The surface this binder covers is a mostly helical face, rich in leucine and bordered by a short strand and the C-terminal tail. It belongs to a type IV toxin-antitoxin system AbiEi family antitoxin domain-containing protein from Mycobacterium marinum.

Target sequence: MNANSRPPCPHCGGWMDTQIADALRFVRQHGGAVRPAEVQEHLGASARKANEVLWTLAQRGLLARIGHGVYTADLALGRRFLLEQLERLTPA

The binder is a nanobody (VHH), numbered sequentially rather than by an antibody scheme.

Starting sequence: QVQLQESGGGLVQAGGSLRLSCAASGRTSIDRVRGWFRQAPGKEREFVATVLLQFGIIVYADFVKGRFTLSRDNAKNMVYLQMNSLKPEDTAVYYCGAKDVFDSKNLLNNFDYWGQGTQVTVSS

Co-folded model of the target and the binder:
């Protein structure tokens, strides 16, 4: 993979950051919930960078953040989990 | 940081309708919660409705009873509250708020960002 020759990703804001694109692929292939430490190991990046990358992906709607430092690319699962949390914490 | 601006308040007769808008600017995100609260003079602030922006999941307070409808337009960073069948007891300042959904301690009572509020007055 040549990161500088990758076509723009419309979900990544048009121009791909190499680490952001790589992290998204990793999380999608992981198949389960992912924490910053796993992304840090995969990217060879700092813990701070891994957190920023995961937060950025969630902000772009490409991951669901389902807990403190817990992310998934399974958006259907994320939706169900977040609905349960919202209903549990919202007054009747 | 996000900045929130409410609009659409005003004076209306009982049985009437108003549509409130909440515009967001700054660092916006679709994985946040946006909500409406209201406060009448001498009363505590009261939950009205919330939405999880990413999935459009909405929760309403029981007193709404289908009279209010919350909607969102993520492309425009807008949230709307359509209020129908208004009653004098709906008179209040209505506030738009935003929070990170994962702050479970105070999901509805401790929003991170607030607008300035818009007055809704319902006359009999």
């Amino acid at each position: 993979m040549n990161a500088n020759s990758r076509p723009p990703c419309p979900h990544c804001g048009g121009w791909m950051d190499t680490q952001i694109a790589d992290a998204l692929r990793f999380v999608r292939q992981h198949g389960g919930a992912v924490r910053p430490a796993e992304v840090q190991e995969h990217l060879g990046a700092s813990a701070r960078k891994a957190n920023e990358v995961l937060w950025t992906l969630a902000q772009r709607g490409l991951l669901a953040r389902i807990g403190h430092g817990v992310y998934t690319a399974d958006l259907a699962l994320g939706r169900r989990f977040l609905l349960e949390q919202l209903e549990r914490l919202t007054p009747a | 940081q996000v900045q929130l601006q409410e609009s659409g308040g005003g004076l209306v007769q009982a049985g009437g309708s108003l549509r409130l808008s909440c515009a967001a600017s700054g660092r916006t995100s679709i994985d946040r919660v946006r909500g409406w609260f209201r406060q009448a003079p001498g009363k505590e602030r009261e939950f009205v409705a919330t939405v999880l922006l990413q999935f459009g999941i909405i929760v309403y307070a029981d007193f709404v009873k289908g009279r209010f409808t919350l909607s969102r337009d993520n492309a425009k960073n807008m949230v709307y509250l359509q209020m129908n069948s208004l009653k004098p007891e709906d008179t209040a300042v209505y506030y738009c708020g935003a929070k990170d959904v994962f702050d479970s301690k105070n999901l509805l009572n401790n929003f991170d960002y607030w607008g300035q509020g818009t007055q809704v007055t319902v006359s009999s």

All structures and binding effects described here are computed, not measured. Every substitution is made in the binder, on the current lead, which at first is the starting design.

## Variant 1: I57P

I57P, when placed in the starting design, is predicted to shift binding unfavorably. Proline restricts the CDR2 backbone, but neither design has a reliable pose, so contacts cannot explain the result.

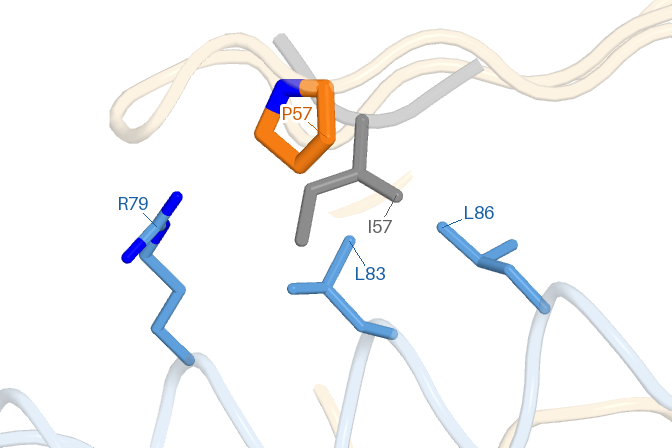
I57P near target R79, L83 and L86, with the old side chain gray, the new one orange and target residues blue. Throughout, dashed lines are the polar contacts of just the one model drawn; the discussion ignores those that don't recur across predictions.

## Variant 2: F55A/F102I/S104A/L107H

When introduced into this binder, F55A/F102I/S104A/L107H impairs predicted binding. It removes aromatic rings from CDR2 and CDR3, but the pose remains uncertain and no single substitution can be blamed.

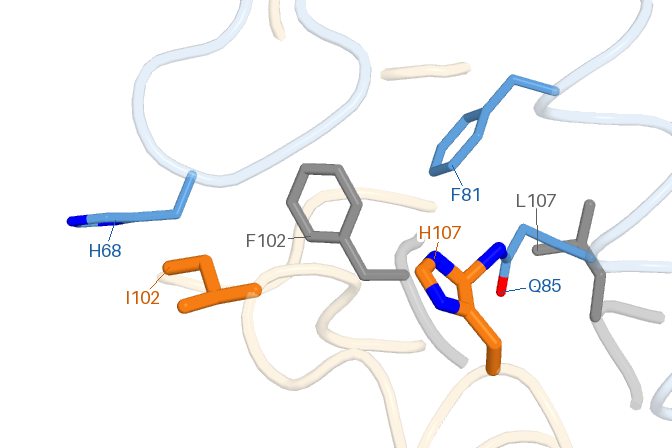
F102I and L107H near target H68, F81 and Q85, with the old binder laid onto the new pose.

## Variant 3: Q54E

Consider Q54E, which is expected to worsen binding. Glutamate trades a hydrogen-bond donor in CDR2 for a negative charge, though without a dependable pose the cause stays open.

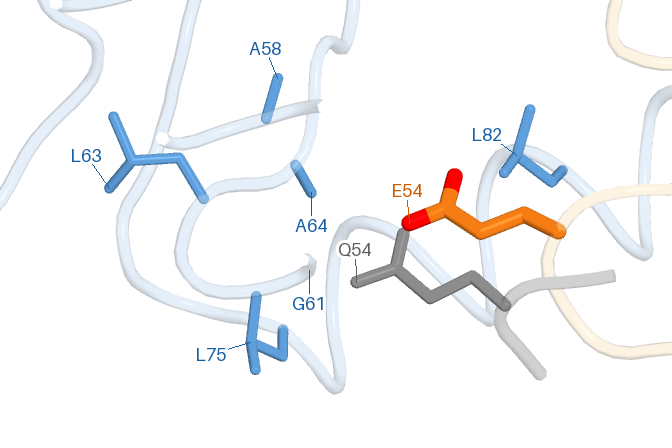
Q54E among target A58, L63, A64 and L82.

## Variant 4: F55W

Variant F55W has lower predicted affinity than the current lead. The CDR2 ring grows, but the model again settles on no binding mode to interpret. The starting design remains the lead.

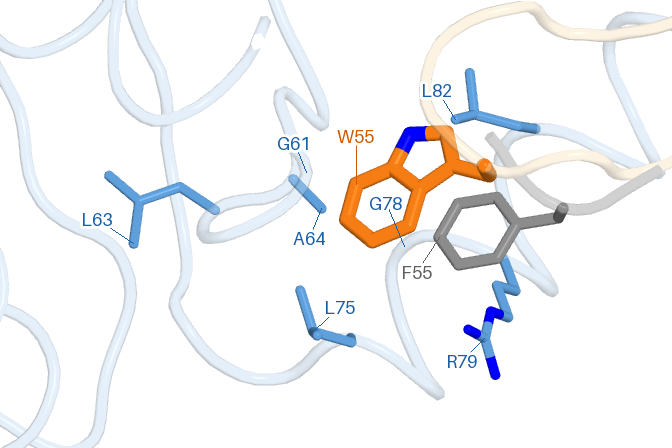
F55W among target L63, A64, R79 and L82.

## Variant 5: S29N/K99I/V101I/L107R

After S29N/K99I/V101I/L107R, the binder is predicted to hold the target far more tightly, and a well-defined pose appears. N29 in CDR1 rests against target W55. In CDR3, I101 packs against target Q85 and L86, I99 grazes L89, and R107 has no consistent partner. Isoleucines plausibly suit this leucine-rich helix, but the credit belongs to the group. All four are carried forward.

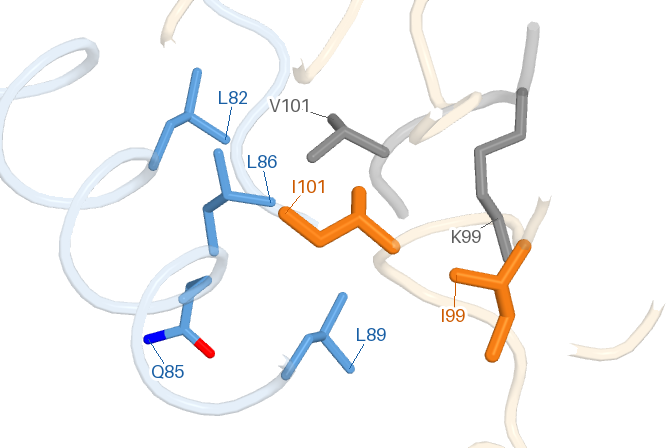
V101I and K99I beside target L82, Q85, L86 and L89.

## Variant 6: I57P

I57P, when placed in the new lead, leaves predicted binding about where it was. Isoleucine meets target R79, L82 and L83, whereas proline meets L83 and L86. Binder V33 gains target L89, while binder F102 loses a backbone hydrogen bond to H68. These exchanges may cancel, and I57 stays.

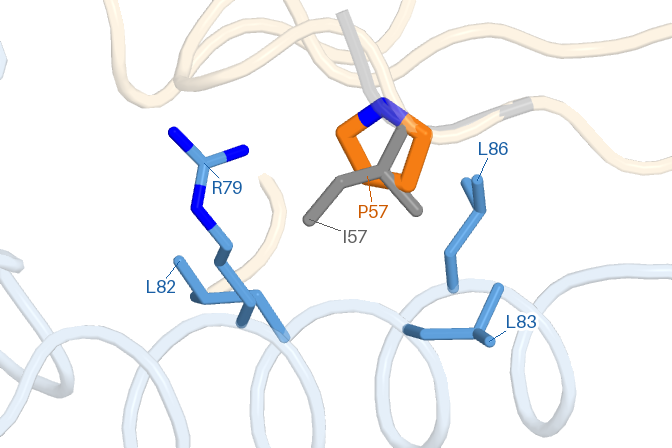
I57P beside target R79, L82, L83 and L86.

## Variant 7: D103S

When introduced into this binder, D103S improves predicted binding. The CDR3 aspartate only brushes target H68, whereas serine hydrogen-bonds through its backbone to R88. Binder T50 gains a hydrogen bond to target T90, and binder I57 and I99 pack against L86 and L89. Binder V59 loses target E87, and F102 loses its bond to H68.

Since the bond to R88 uses the backbone, the small neutral side chain probably helps by letting the loop settle. This variant becomes the current lead.

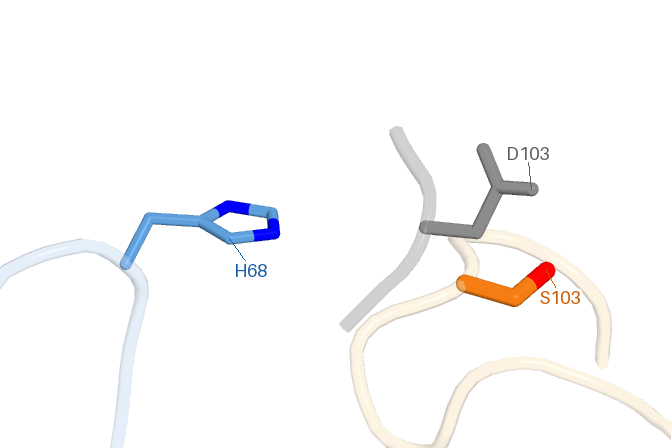
D103S beside target H68.

## Variant 8: I30P/R32L/D100S/F111W

Consider I30P/R32L/D100S/F111W, which is expected to worsen binding greatly. In CDR1, I30 covers target W55, A58 and Q59, while proline keeps only W55. Position 32 has no steady partner either way. In CDR3, S100 loses a faint touch on target H68, and W111 gains a hydrogen bond to the L89 backbone.

Binder D31 leaves target W55, and the bond from binder T50 to T90 breaks. Reduced CDR1 packing may contribute, but the four effects cannot be separated.

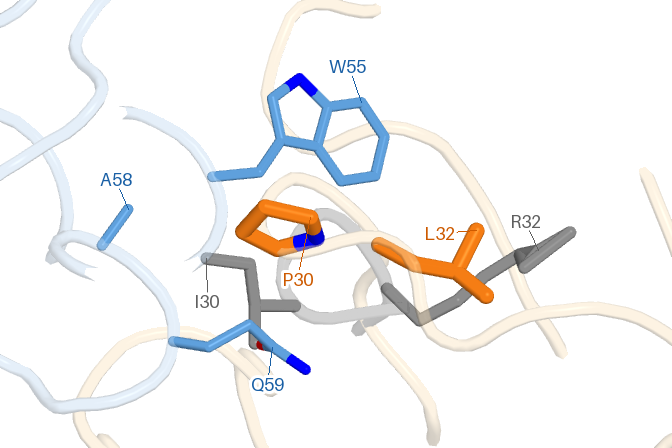
I30P and R32L near target W55, A58 and Q59.

## Variant 9: T28N

Variant T28N has much lower predicted affinity than the current lead. The CDR1 threonine merely skims target Q59, and asparagine makes no lasting contact, too small a difference to explain the drop. Binder D31, T50 and I57 also lose target W55, T90 and L86, respectively, suggesting that threonine supports the loop's shape.

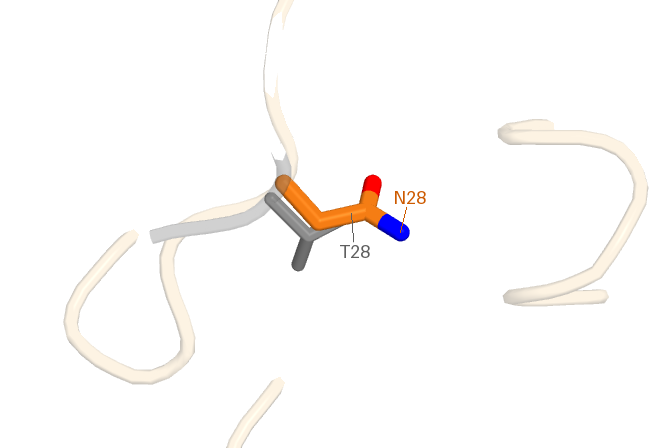
T28N, with no target residue close enough to be drawn.

## Variant 10: L52M/I57E/I101S/F102Y

After L52M/I57E/I101S/F102Y, the binder is predicted to hold the target far more loosely, and no reliable pose remains. In the lead, L52 and I57 cover target L82, L83 and L86. Binder I101 lies on Q85 and L86, and F102 spans target I66, G67, H68 and L82. Polar groups on so nonpolar a surface are probably costly, though no substitution is isolated.

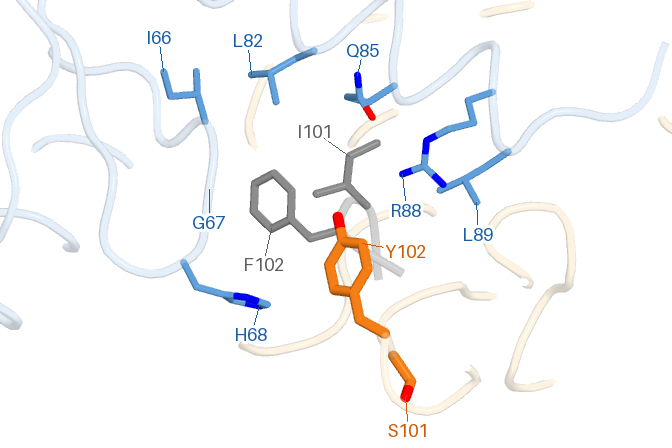
F102Y and I101S near target I66, H68, L82 and Q85, with the variant laid onto the earlier pose.

## Variant 11: R107F

R107F, when placed in the current lead, shifts predicted binding very unfavorably. The CDR3 arginine shares a backbone-to-backbone hydrogen bond with target R88, while phenylalanine instead packs against L89 and T90. Binder D31, F37 and T50 lose contacts with target R65, P91 and T90. The ring may gain its packing by pushing the loop out of register.

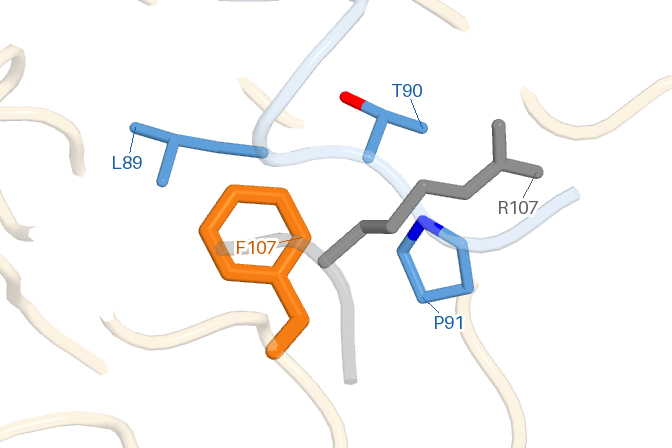
R107F beside target L89, T90 and P91, with the old binder laid onto the new pose.

## Variant 12: L52V/V59S/D100Y/K105E

When introduced into this binder, L52V/V59S/D100Y/K105E severely impairs predicted binding and leaves the pose unresolved. In the lead's CDR2, L52 touches target L82, and V59 touches L86 and T90. In CDR3, D100 grazes target H68 and L89, and the K105 backbone bonds to R88. Lost nonpolar bulk, a crowding ring or the charge reversal could each be responsible.

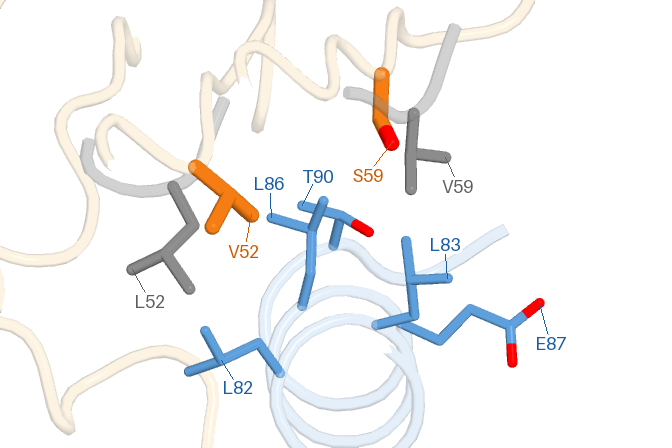
V59S and L52V near target L82, L86 and T90.

## Variant 13: I101M

Consider I101M, which is expected to worsen binding. Methionine keeps isoleucine's packing on target Q85 and L86 and adds L89, but the backbone bond to R88 disappears. Binder D31 and T50 also lose contacts. The branched, stiffer isoleucine may be better at holding CDR3 in place.

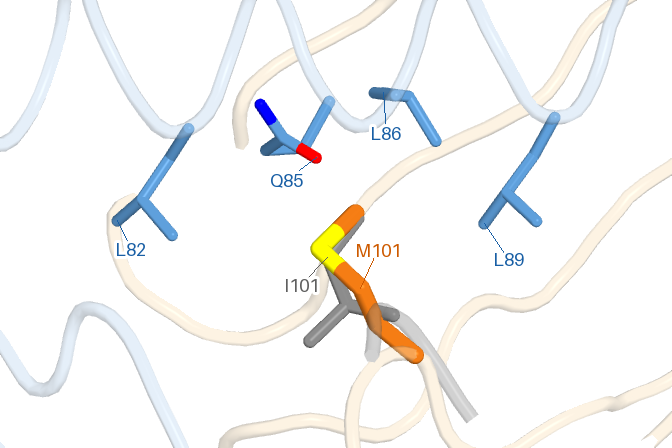
I101M beside target L82, Q85, L86 and L89.

## Variant 14: F55L

Variant F55L has much lower predicted affinity than the current lead. Phenylalanine sits among target G61, A64, R79 and L82, whereas leucine meets L63, A64 and L75. The pose shifts, adding contacts on target L82 and L86 but pulling binder I30 and D31 off target W55. A flat ring seems to fix the binder's position in a way leucine cannot.

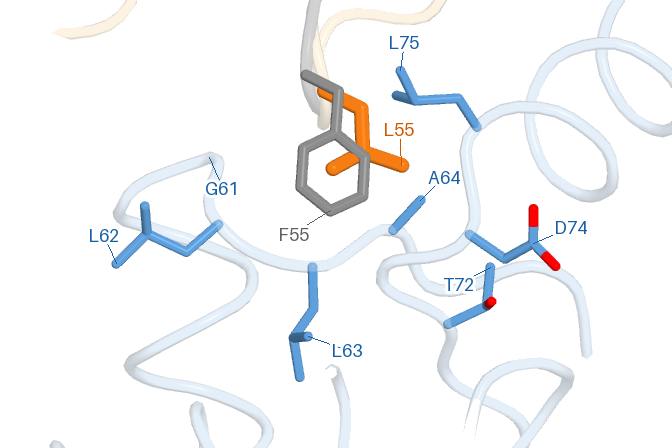
F55L near target L63, A64 and L75, with the old binder laid onto the new pose.

## Variant 15: F55W

After F55W, the binder is predicted to hold the target more loosely than the current lead does. Tryptophan keeps all of phenylalanine's partners, adding target L63 and a backbone hydrogen bond to R79. Binder Q54 gains bonds to the target backbone at A58 and Q59. However, binder D31 loses target W55 and R65, and binder F37 loses P91. The larger ring may fit only by displacing other parts of the interface.

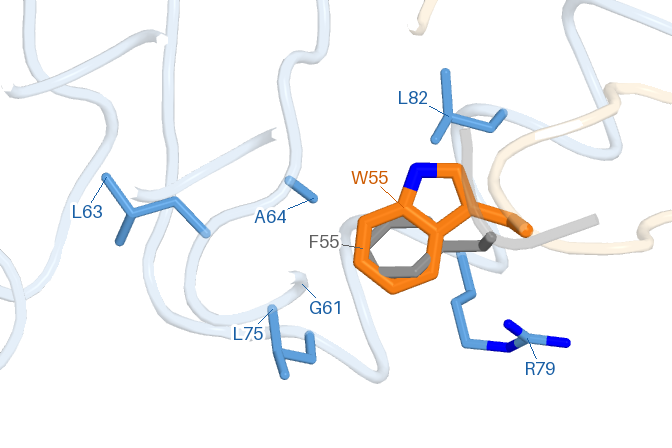
F55W among target L63, A64, R79 and L82.

## Variant 16: Q54I

Q54I, when placed in the current lead, is predicted to weaken binding sharply. Glutamine hydrogen-bonds to the backbone of target R65 and packs against R65 and L82. Isoleucine cannot make that bond and only brushes target A58, L63 and L82. CDR3 gains some packing, but binder I30 and D31 lose target W55, and binder F37 loses P91. The amide probably helps anchor CDR2 to the strand.

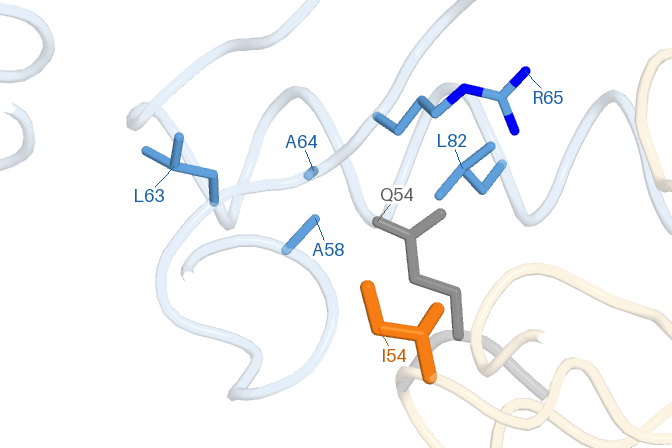
Q54I among target A58, L63, R65 and L82.

## What the predictions favor

The best design is variant 7, which carries S29N/K99I/V101I/D103S/L107R. It has a confidently modelled interface and is predicted to bind far better than the start.

Final sequence: QVQLQESGGGLVQAGGSLRLSCAASGRTNIDRVRGWFRQAPGKEREFVATVLLQFGIIVYADFVKGRFTLSRDNAKNMVYLQMNSLKPEDTAVYYCGAIDIFSSKNRLNNFDYWGQGTQVTVSS

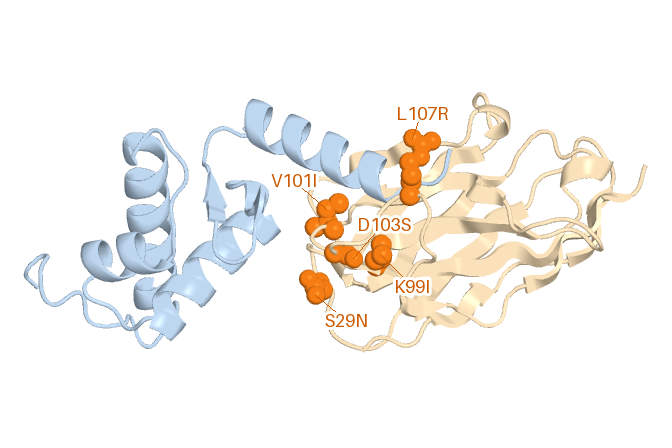
The final complex, with the target pale blue, the binder pale orange and side chains that differ from the start as orange spheres.

The predictions favor nonpolar cover for target L82, L83, L86 and L89, supplied by binder V33, L52, I57, V59, I99, I101 and F102. Framework F37 and F47 cover target P91. Fit matters as much as hydrophobicity: binder position 55 prefers phenylalanine to leucine or tryptophan, and 101 prefers isoleucine to methionine.

Polar contacts appear to set the register. Binder Q54 bonds to the backbone of target R65, D31 forms a salt bridge with R65, and T50 bonds to T90. The binder backbone at 101, 103, 105 and 107 engages target R88, with serine favored over aspartate at 103 and arginine over phenylalanine at 107. In CDR1, I30 and D31 cover target W55, and threonine is favored over asparagine at 28.

The models argue against stripping the amide from position 54 and, less conclusively, against polar side chains over the leucine patch. They also disfavor extra local packing that costs the CDR1 contacts or the CDR3 backbone bonds.